The starting design is an antibody variable fragment, made of a heavy and a light chain, set against a snaclec agkicetin-C subunit beta-like protein from Labridae. The structures and binding effects described here are computed estimates that only experiments could confirm.

Target sequence: MEAVLVKENKTWEEALEYCRDRQSDLVSLMFEAAQKEVLKISNNSQTAQVWTGLRNLADSWLWVDGEKMMYQAWKGDEMPRCPALRHRCGALLPKEGRWESWDCTKKLNFVCHKFGGGN

Starting design: VH: QVQLVESGGGVVQPGRSLRLSCAASGFTLSSFNMHWVRQAPGKGLEWVAIIRRLFGRQYYADSVKGRFTISRDNSKNTLHLQMNSLRAEDTAIYYCARLPTGYYGGNDSSDGYVWGQGTTVTVSS VL: QSVLTQPPSVSEAPRQRVTISCSGSSSNIDPGDVNWYQQFPGKAPKLLIYYANKRASGVSDRFSGSKSGTSASLAISGLQSEDEAYYYCAAWDSSRFRMVFGGGTKLTVL

Backbone model:
Amino acid sequence: MEAVLVKENKTWEEALEYCRDRQSDLVSLMFEAAQKEVLKISNNSQTAQVWTGLRNLADSWLWVDGEKMMYQAWKGDEMPRCPALRHRCGALLPKEGRWESWDCTKKLNFVCHKFGGGN
Amino acid sequence: QVQLVESGGGVVQPGRSLRLSCAASGFTLSSFNMHWVRQAPGKGLEWVAIIRRLFGRQYYADSVKGRFTISRDNSKNTLHLQMNSLRAEDTAIYYCARLPTGYYGGNDSSDGYVWGQGTTVTVSS
Amino acid sequence: QSVLTQPPSVSEAPRQRVTISCSGSSSNIDPGDVNWYQQFPGKAPKLLIYYANKRASGVSDRFSGSKSGTSASLAISGLQSEDEAYYYCAAWDSSRFRMVFGGGTKLTVL
Repeated sequence: MEAVLVKENKTWEEALEYCRDRQSDLVSLMFEAAQKEVLKISNNSQTAQVWTGLRNLADSWLWVDGEKMMYQAWKGDEMPRCPALRHRCGALLPKEGRWESWDCTKKLNFVCHKFGGGN
Repeated sequence: QVQLVESGGGVVQPGRSLRLSCAASGFTLSSFNMHWVRQAPGKGLEWVAIIRRLFGRQYYADSVKGRFTISRDNSKNTLHLQMNSLRAEDTAIYYCARLPTGYYGGNDSSDGYVWGQGTTVTVSS
Repeated sequence: QSVLTQPPSVSEAPRQRVTISCSGSSSNIDPGDVNWYQQFPGKAPKLLIYYANKRASGVSDRFSGSKSGTSASLAISGLQSEDEAYYYCAAWDSSRFRMVFGGGTKLTVL
């Protein structure tokens, strides 16, 4: 798996748009090996957290690209339930290797999957 | 001019196999989630399989799981559907398609979301 | 059987408005984005609406989509005879990890 750390500060929605404009998506950390690769590149982040493809929709945490969530690494070892409306985006804490729900309007560095081969 | 062209359909007896191909042009097939969707005569659309762009993960409809295999050949920019142990209920037009897949709408263009014209598979004695 | 439920047919007079409903669940329509396809007899489907309410390139503004909860709707205003076709809703299902389709709705313009 290849991932790209983008050292630009964007809200979760701006980050999603950035990745999707480049035939990619915000990263899905669907299994432990993917998490480990993303952690390595995220050590270079300019922000304490980085945006991922974690999103709460209809009271469910999902990878926005539609991948199955086979691995979880929530801070506190518990999936956040009923997060506040602004806190329905998932961020990775690179130093802790953990996920947390976070304020979607905060501007963070973010991780995309490898950019797609374009037309 | 994003385009998909299916081939490999035909008339076969139950229990036999067919391999469908879908040639993609105007885009790199491995950069997108790709689907097979079928339509039996006089019936609606039935999703068959997906190969996801990331890691080539594959998911199948329950009706074909264990019998059909979706794959891609990146060097030829071609999607395939290997259909084994064919049954009469597999009779359909088979479409390959690049479909919107996932959650939370973005700003991506619709120009790449296309269907092929389909290839017909008839399974009969 | 279809995971998403659509009426089998709808009809309306020319220049009027019709809506086509699509009912699903908390694993597909509710969290996800709904796509709508138009299919003429003997032709491949064509994308009309994606991400619930975005019109595909070249699609008339007479077509619009919406969703609320586990239901979605396709609306067609100013009906014309060339709108006679089958219409399908589709969504990615988060519990089944598959695309699910409605059974299709035949639109007749009277």

Residues are numbered sequentially along each chain, not by an antibody numbering scheme. Binder residues are called heavy or light.

Heavy CDR-H3 reaches the target's helix around E13, E17 and R20, along with its hydrophobic L57, L62 and V64. From CDR-H2, heavy R52 and R57 form salt bridges with target E67, while heavy F55 lies against target M1, M30 and F31. The light chain meets the target's loops at A58, G66 and K68.

Q: What happens when the heavy chain swaps N to H at position 107, in CDR-H3?

A: Predicted binding is improved, and this becomes the best design so far. The asparagine touches target E17 and hydrogen-bonds to it, whereas the histidine keeps the contact without the bond. Its ring may cover the glutamate better, but the contacts alone do not explain the gain.

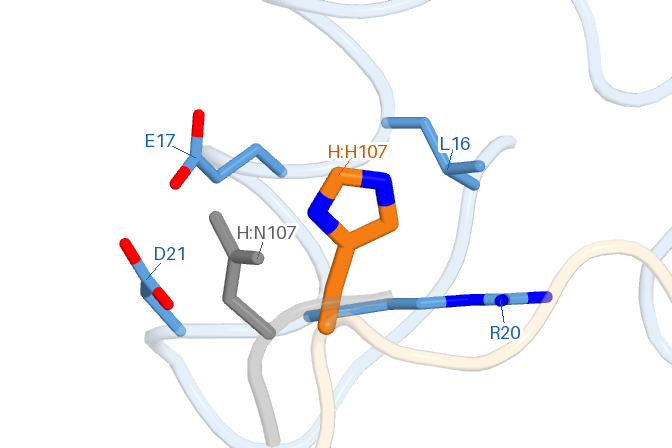
Heavy N to H at position 107 near target L16, E17, R20 and D21, with the old side chain gray, the new one orange and target residues blue. Here and below, any dashes link polar atoms that lie close in one sampled model; some don't hold up in repeat predictions, and the text doesn't count them.

Q: With H107 in place, how do three heavy swaps fare together: R to Y at position 53 in CDR-H2, and R to N at position 98 and H to Y at position 107 in CDR-H3?

A: This design is predicted to bind much more weakly. Heavy Y53 gives up the arginine's contact with target S24 and only grazes target D65 and H113. Heavy position 98 has no consistent partner either way, and heavy Y107 still meets target E17. Elsewhere, heavy Y103 loses target L57, and heavy Y104 loses its backbone hydrogen bond to target R20. This design alone cannot show which swap is responsible.

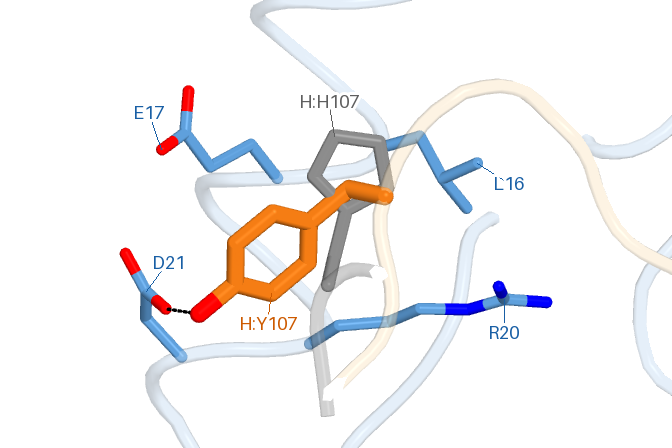
Heavy H to Y at position 107, with target L16, E17, R20 and D21.

Q: What does F to H at position 97 do in light CDR-L3?

A: It is predicted to diminish binding sharply. The phenylalanine rests against target K68, but with histidine the binder has no reliable placement. Lysine has a long hydrocarbon stem, which a nonpolar ring may suit better than a polar one.

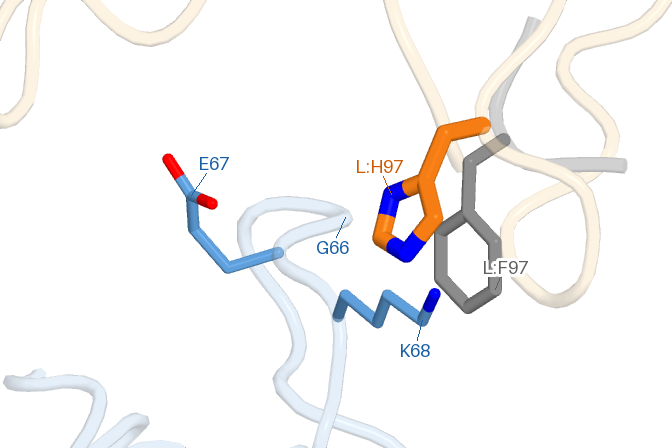
Light F to H at position 97, overlaid on the earlier pose beside target G66, E67 and K68.

Q: How about S to H at position 31, in heavy CDR-H1?

A: Predicted binding is essentially unchanged, so the serine stays. It brushes target G116 and G117, while the histidine settles more fully against G116. A glycine-rich tail is probably flexible and offers little to grip, which may be why closer contact earns nothing.

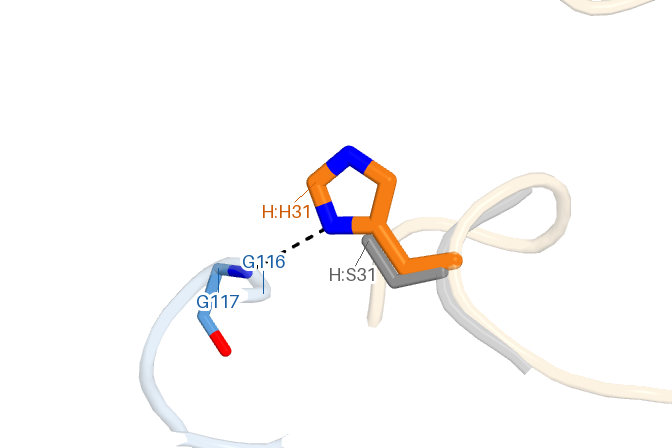
Heavy S to H at position 31, with target G116 and G117.

Q: What if the light chain takes F to Y at position 97?

A: Predicted binding is greatly reduced. Tyrosine adds only a hydroxyl to the ring that meets target K68, yet the complex can no longer be placed with confidence. Both replacements add polarity, suggesting that this spot prefers a plain hydrophobic ring.

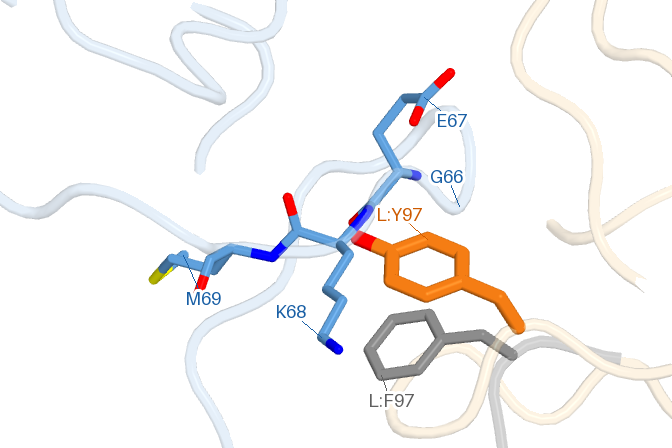
Light F to Y at position 97, overlaid on the earlier pose near target G66, E67, K68 and M69.

Q: What does heavy R to Y at position 53 do on its own?

A: The swap is predicted to diminish binding severely. The arginine lies against target S24, and no dependable pose emerges with tyrosine. This swap could therefore account for the earlier triple design's loss, though that does not clear the other two.

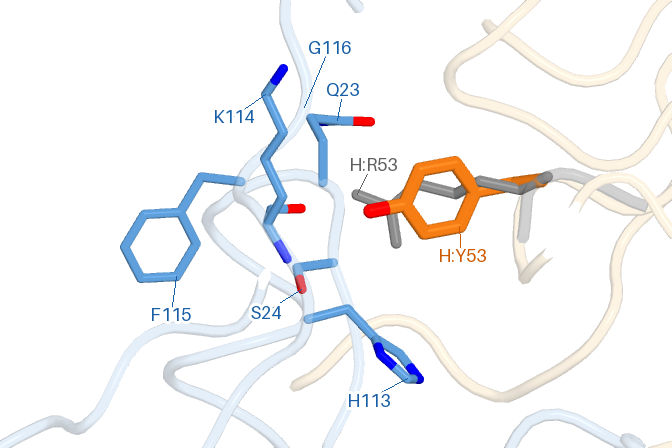
Heavy R to Y at position 53, overlaid on the earlier pose near target Q23, S24, H113 and K114.

Q: How does Y to W at position 103 fare in heavy CDR-H3?

A: The design is predicted to bind far more weakly. The tyrosine nestles among target L57, L62, V64 and G66, while its backbone hydrogen-bonds to target R20 and the backbone of V64. With tryptophan the pose is uncertain. The double ring may be too large to fit while those bonds hold.

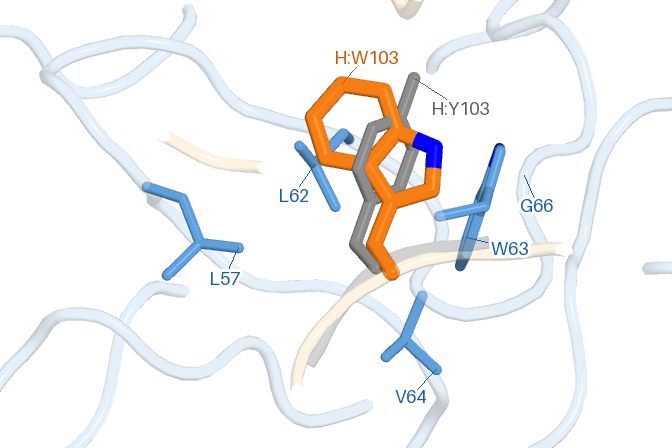
Heavy Y to W at position 103, with target L57, L62, W63, V64 and G66.

Q: And heavy Y to V at position 103?

A: Predicted binding stays about level, and the tyrosine is retained. Valine gives up target L57, L62 and G66, but still touches target V64 and keeps the backbone bonds to R20 and V64. Together with the tryptophan result, this suggests that backbone placement matters more here than filling space.

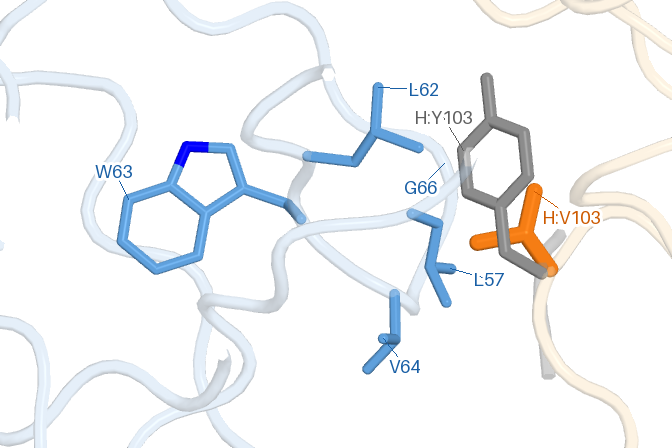
Heavy Y to V at position 103, with target L57, L62, V64 and G66.

Q: What follows from P to F at position 31, in light CDR-L1?

A: Predicted binding is much reduced. In the best design so far, the proline touches target L57 and A58. Phenylalanine adds target L62, and heavy F55 gains target A34. However, heavy R57 loses target M70, heavy Y103 loses target L57, and light D30 loses target A58. The bulky ring may win its own contacts by unsettling the rest of the interface.

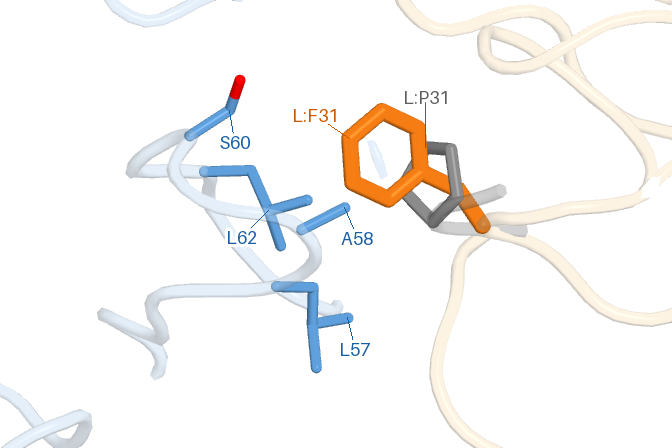
Light P to F at position 31, with target L57, A58, S60 and L62.

Q: What comes of combining heavy S to R at position 31, heavy R to K at position 52 and, in CDR-L1, light S to P at position 26?

A: Together they are predicted to diminish binding greatly, and the binder's position becomes uncertain. Both serines make only glancing contacts, whereas heavy R52 forms a salt bridge with target E67 and a hydrogen bond to the backbone of target D65. Lysine keeps the charge but lacks arginine's broad hydrogen-bonding head. That makes it a plausible cause, although no swap here is tested alone.

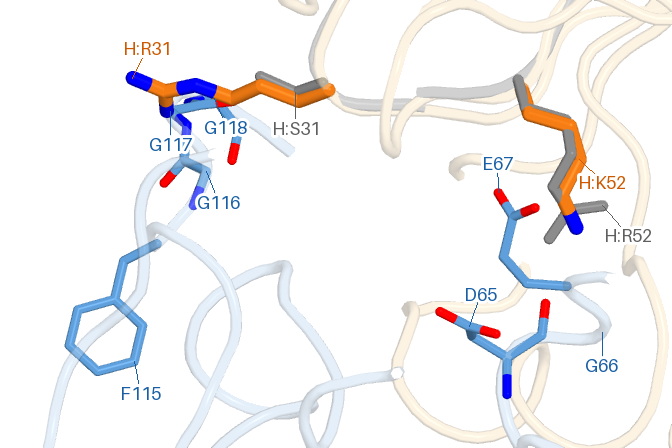
Heavy R to K at position 52 and S to R at position 31, overlaid on the earlier pose near target D65, E67, G116 and G117.

Q: How does the heavy chain take R to N at position 53?

A: This design is predicted to bind far more weakly. The binder adopts a different pose, in which the asparagine has no lasting contact with the target. Neither tyrosine nor asparagine stands in for arginine, so its reach or charge may matter, though its modest contact with target S24 hardly explains such losses.

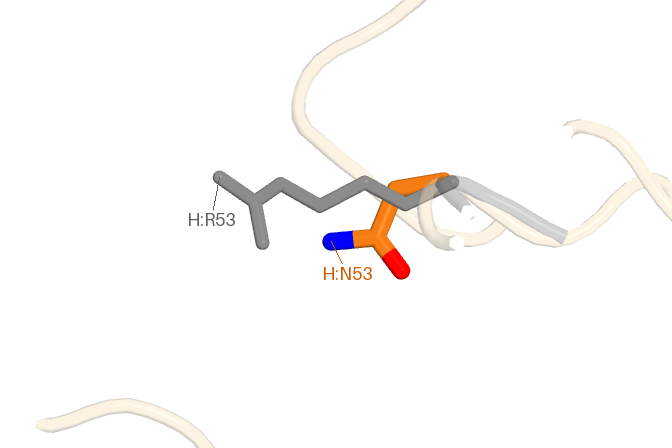
Heavy R to N at position 53, with the old binder overlaid on the new pose and no target residue close enough to draw.

Q: What about heavy R to Y at position 98, at the base of CDR-H3?

A: Predicted binding is sharply reduced. Neither residue touches the target consistently, so the contacts offer no explanation. An arginine here often supports the shape of CDR-H3, and the swap may disturb that support.

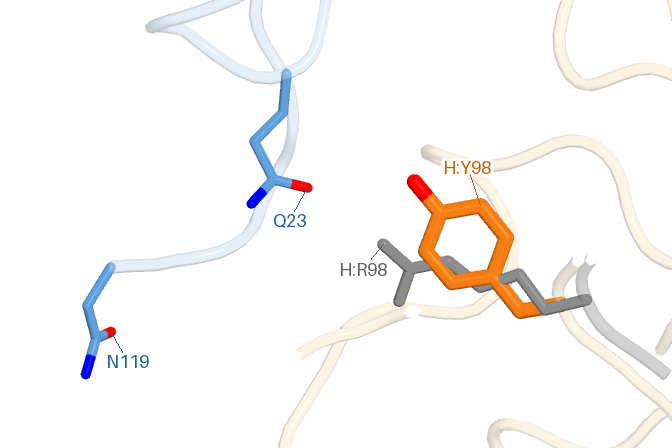
Heavy R to Y at position 98, with target Q23 and N119.

Q: What is the effect of Y to L at position 104, in heavy CDR-H3?

A: It is predicted to boost binding, making this the best design so far. The tyrosine touches target W12, E13, L16 and R55 and hydrogen-bonds to E13. Leucine trades E13 and L16 for target L57 and V64, keeping W12, R55 and the backbone bond to target R20. Meanwhile, heavy Y59 gains a hydrogen bond to target E67, and heavy L54 loses target M30. A compact, branched side chain seems to suit this hydrophobic patch well enough to outweigh the lost bond.

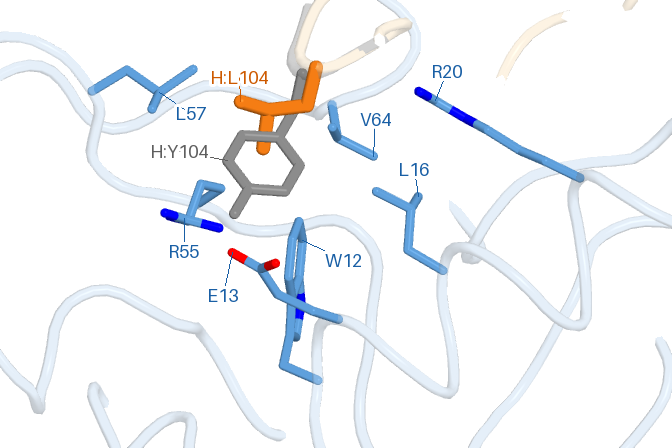
Heavy Y to L at position 104, with target W12, E13, L16, R55, L57 and V64.

Q: With H107 and L104 carried forward, what happens on adding G to A at position 102 and D to Y at position 108 in heavy CDR-H3, plus light P to L at position 31?

A: The design is predicted to bind more tightly, and all three swaps are kept. Heavy A102 rests against target D65 and N119, where glycine only skims V64, D65 and G66. Heavy Y108 remains peripheral, grazing target R20 and now N119. Light L31 keeps target L57 and exchanges A58 for L62, perhaps fitting where the bulkier phenylalanine does not. Heavy L54 regains target M30, while heavy R53, heavy Y59 and light D30 lose their contacts with target S24, E67 and A58, respectively. Closer hydrophobic packing may help, but no single swap can be credited.

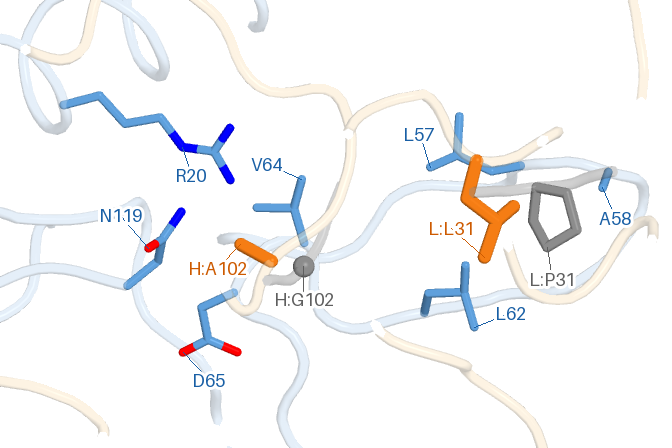
Heavy G to A at position 102 and light P to L at position 31, with target L57, A58, L62, V64, D65 and N119.

This last design is the best overall, carrying heavy A102, L104, H107 and Y108 and light L31. It is predicted to bind far more tightly than the start, with a confidently modelled interface.

Final design: VH: QVQLVESGGGVVQPGRSLRLSCAASGFTLSSFNMHWVRQAPGKGLEWVAIIRRLFGRQYYADSVKGRFTISRDNSKNTLHLQMNSLRAEDTAIYYCARLPTAYLGGHYSSDGYVWGQGTTVTVSS VL: QSVLTQPPSVSEAPRQRVTISCSGSSSNIDLGDVNWYQQFPGKAPKLLIYYANKRASGVSDRFSGSKSGTSASLAISGLQSEDEAYYYCAAWDSSRFRMVFGGGTKLTVL

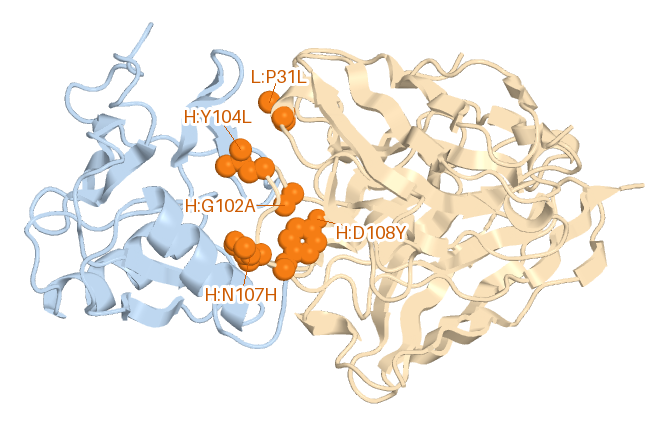
The final complex, with the target pale blue, the binder pale orange and the side chains that differ from the start as orange spheres.

The predictions favor covering the target's W12, L57, L62 and V64 with moderately sized hydrophobic side chains: leucine at heavy 104, tyrosine or valine at heavy 103 and, with less certainty, leucine at light 31. Backbone hydrogen bonds from CDR-H3 to target R20 and V64 appear to anchor that fit, and histidine is preferred to asparagine at heavy 107.

Around this core, they favor keeping heavy R52 against target D65 and E67, and light F97 against target K68. Heavy L54 and F55 cover target M30 and F31, though neither is varied. Heavy R53, which ends up against target G118, and heavy R98 are worth keeping despite their sparse contacts. The predictions argue against tryptophan at heavy 103, phenylalanine at light 31 and polar rings at light 97.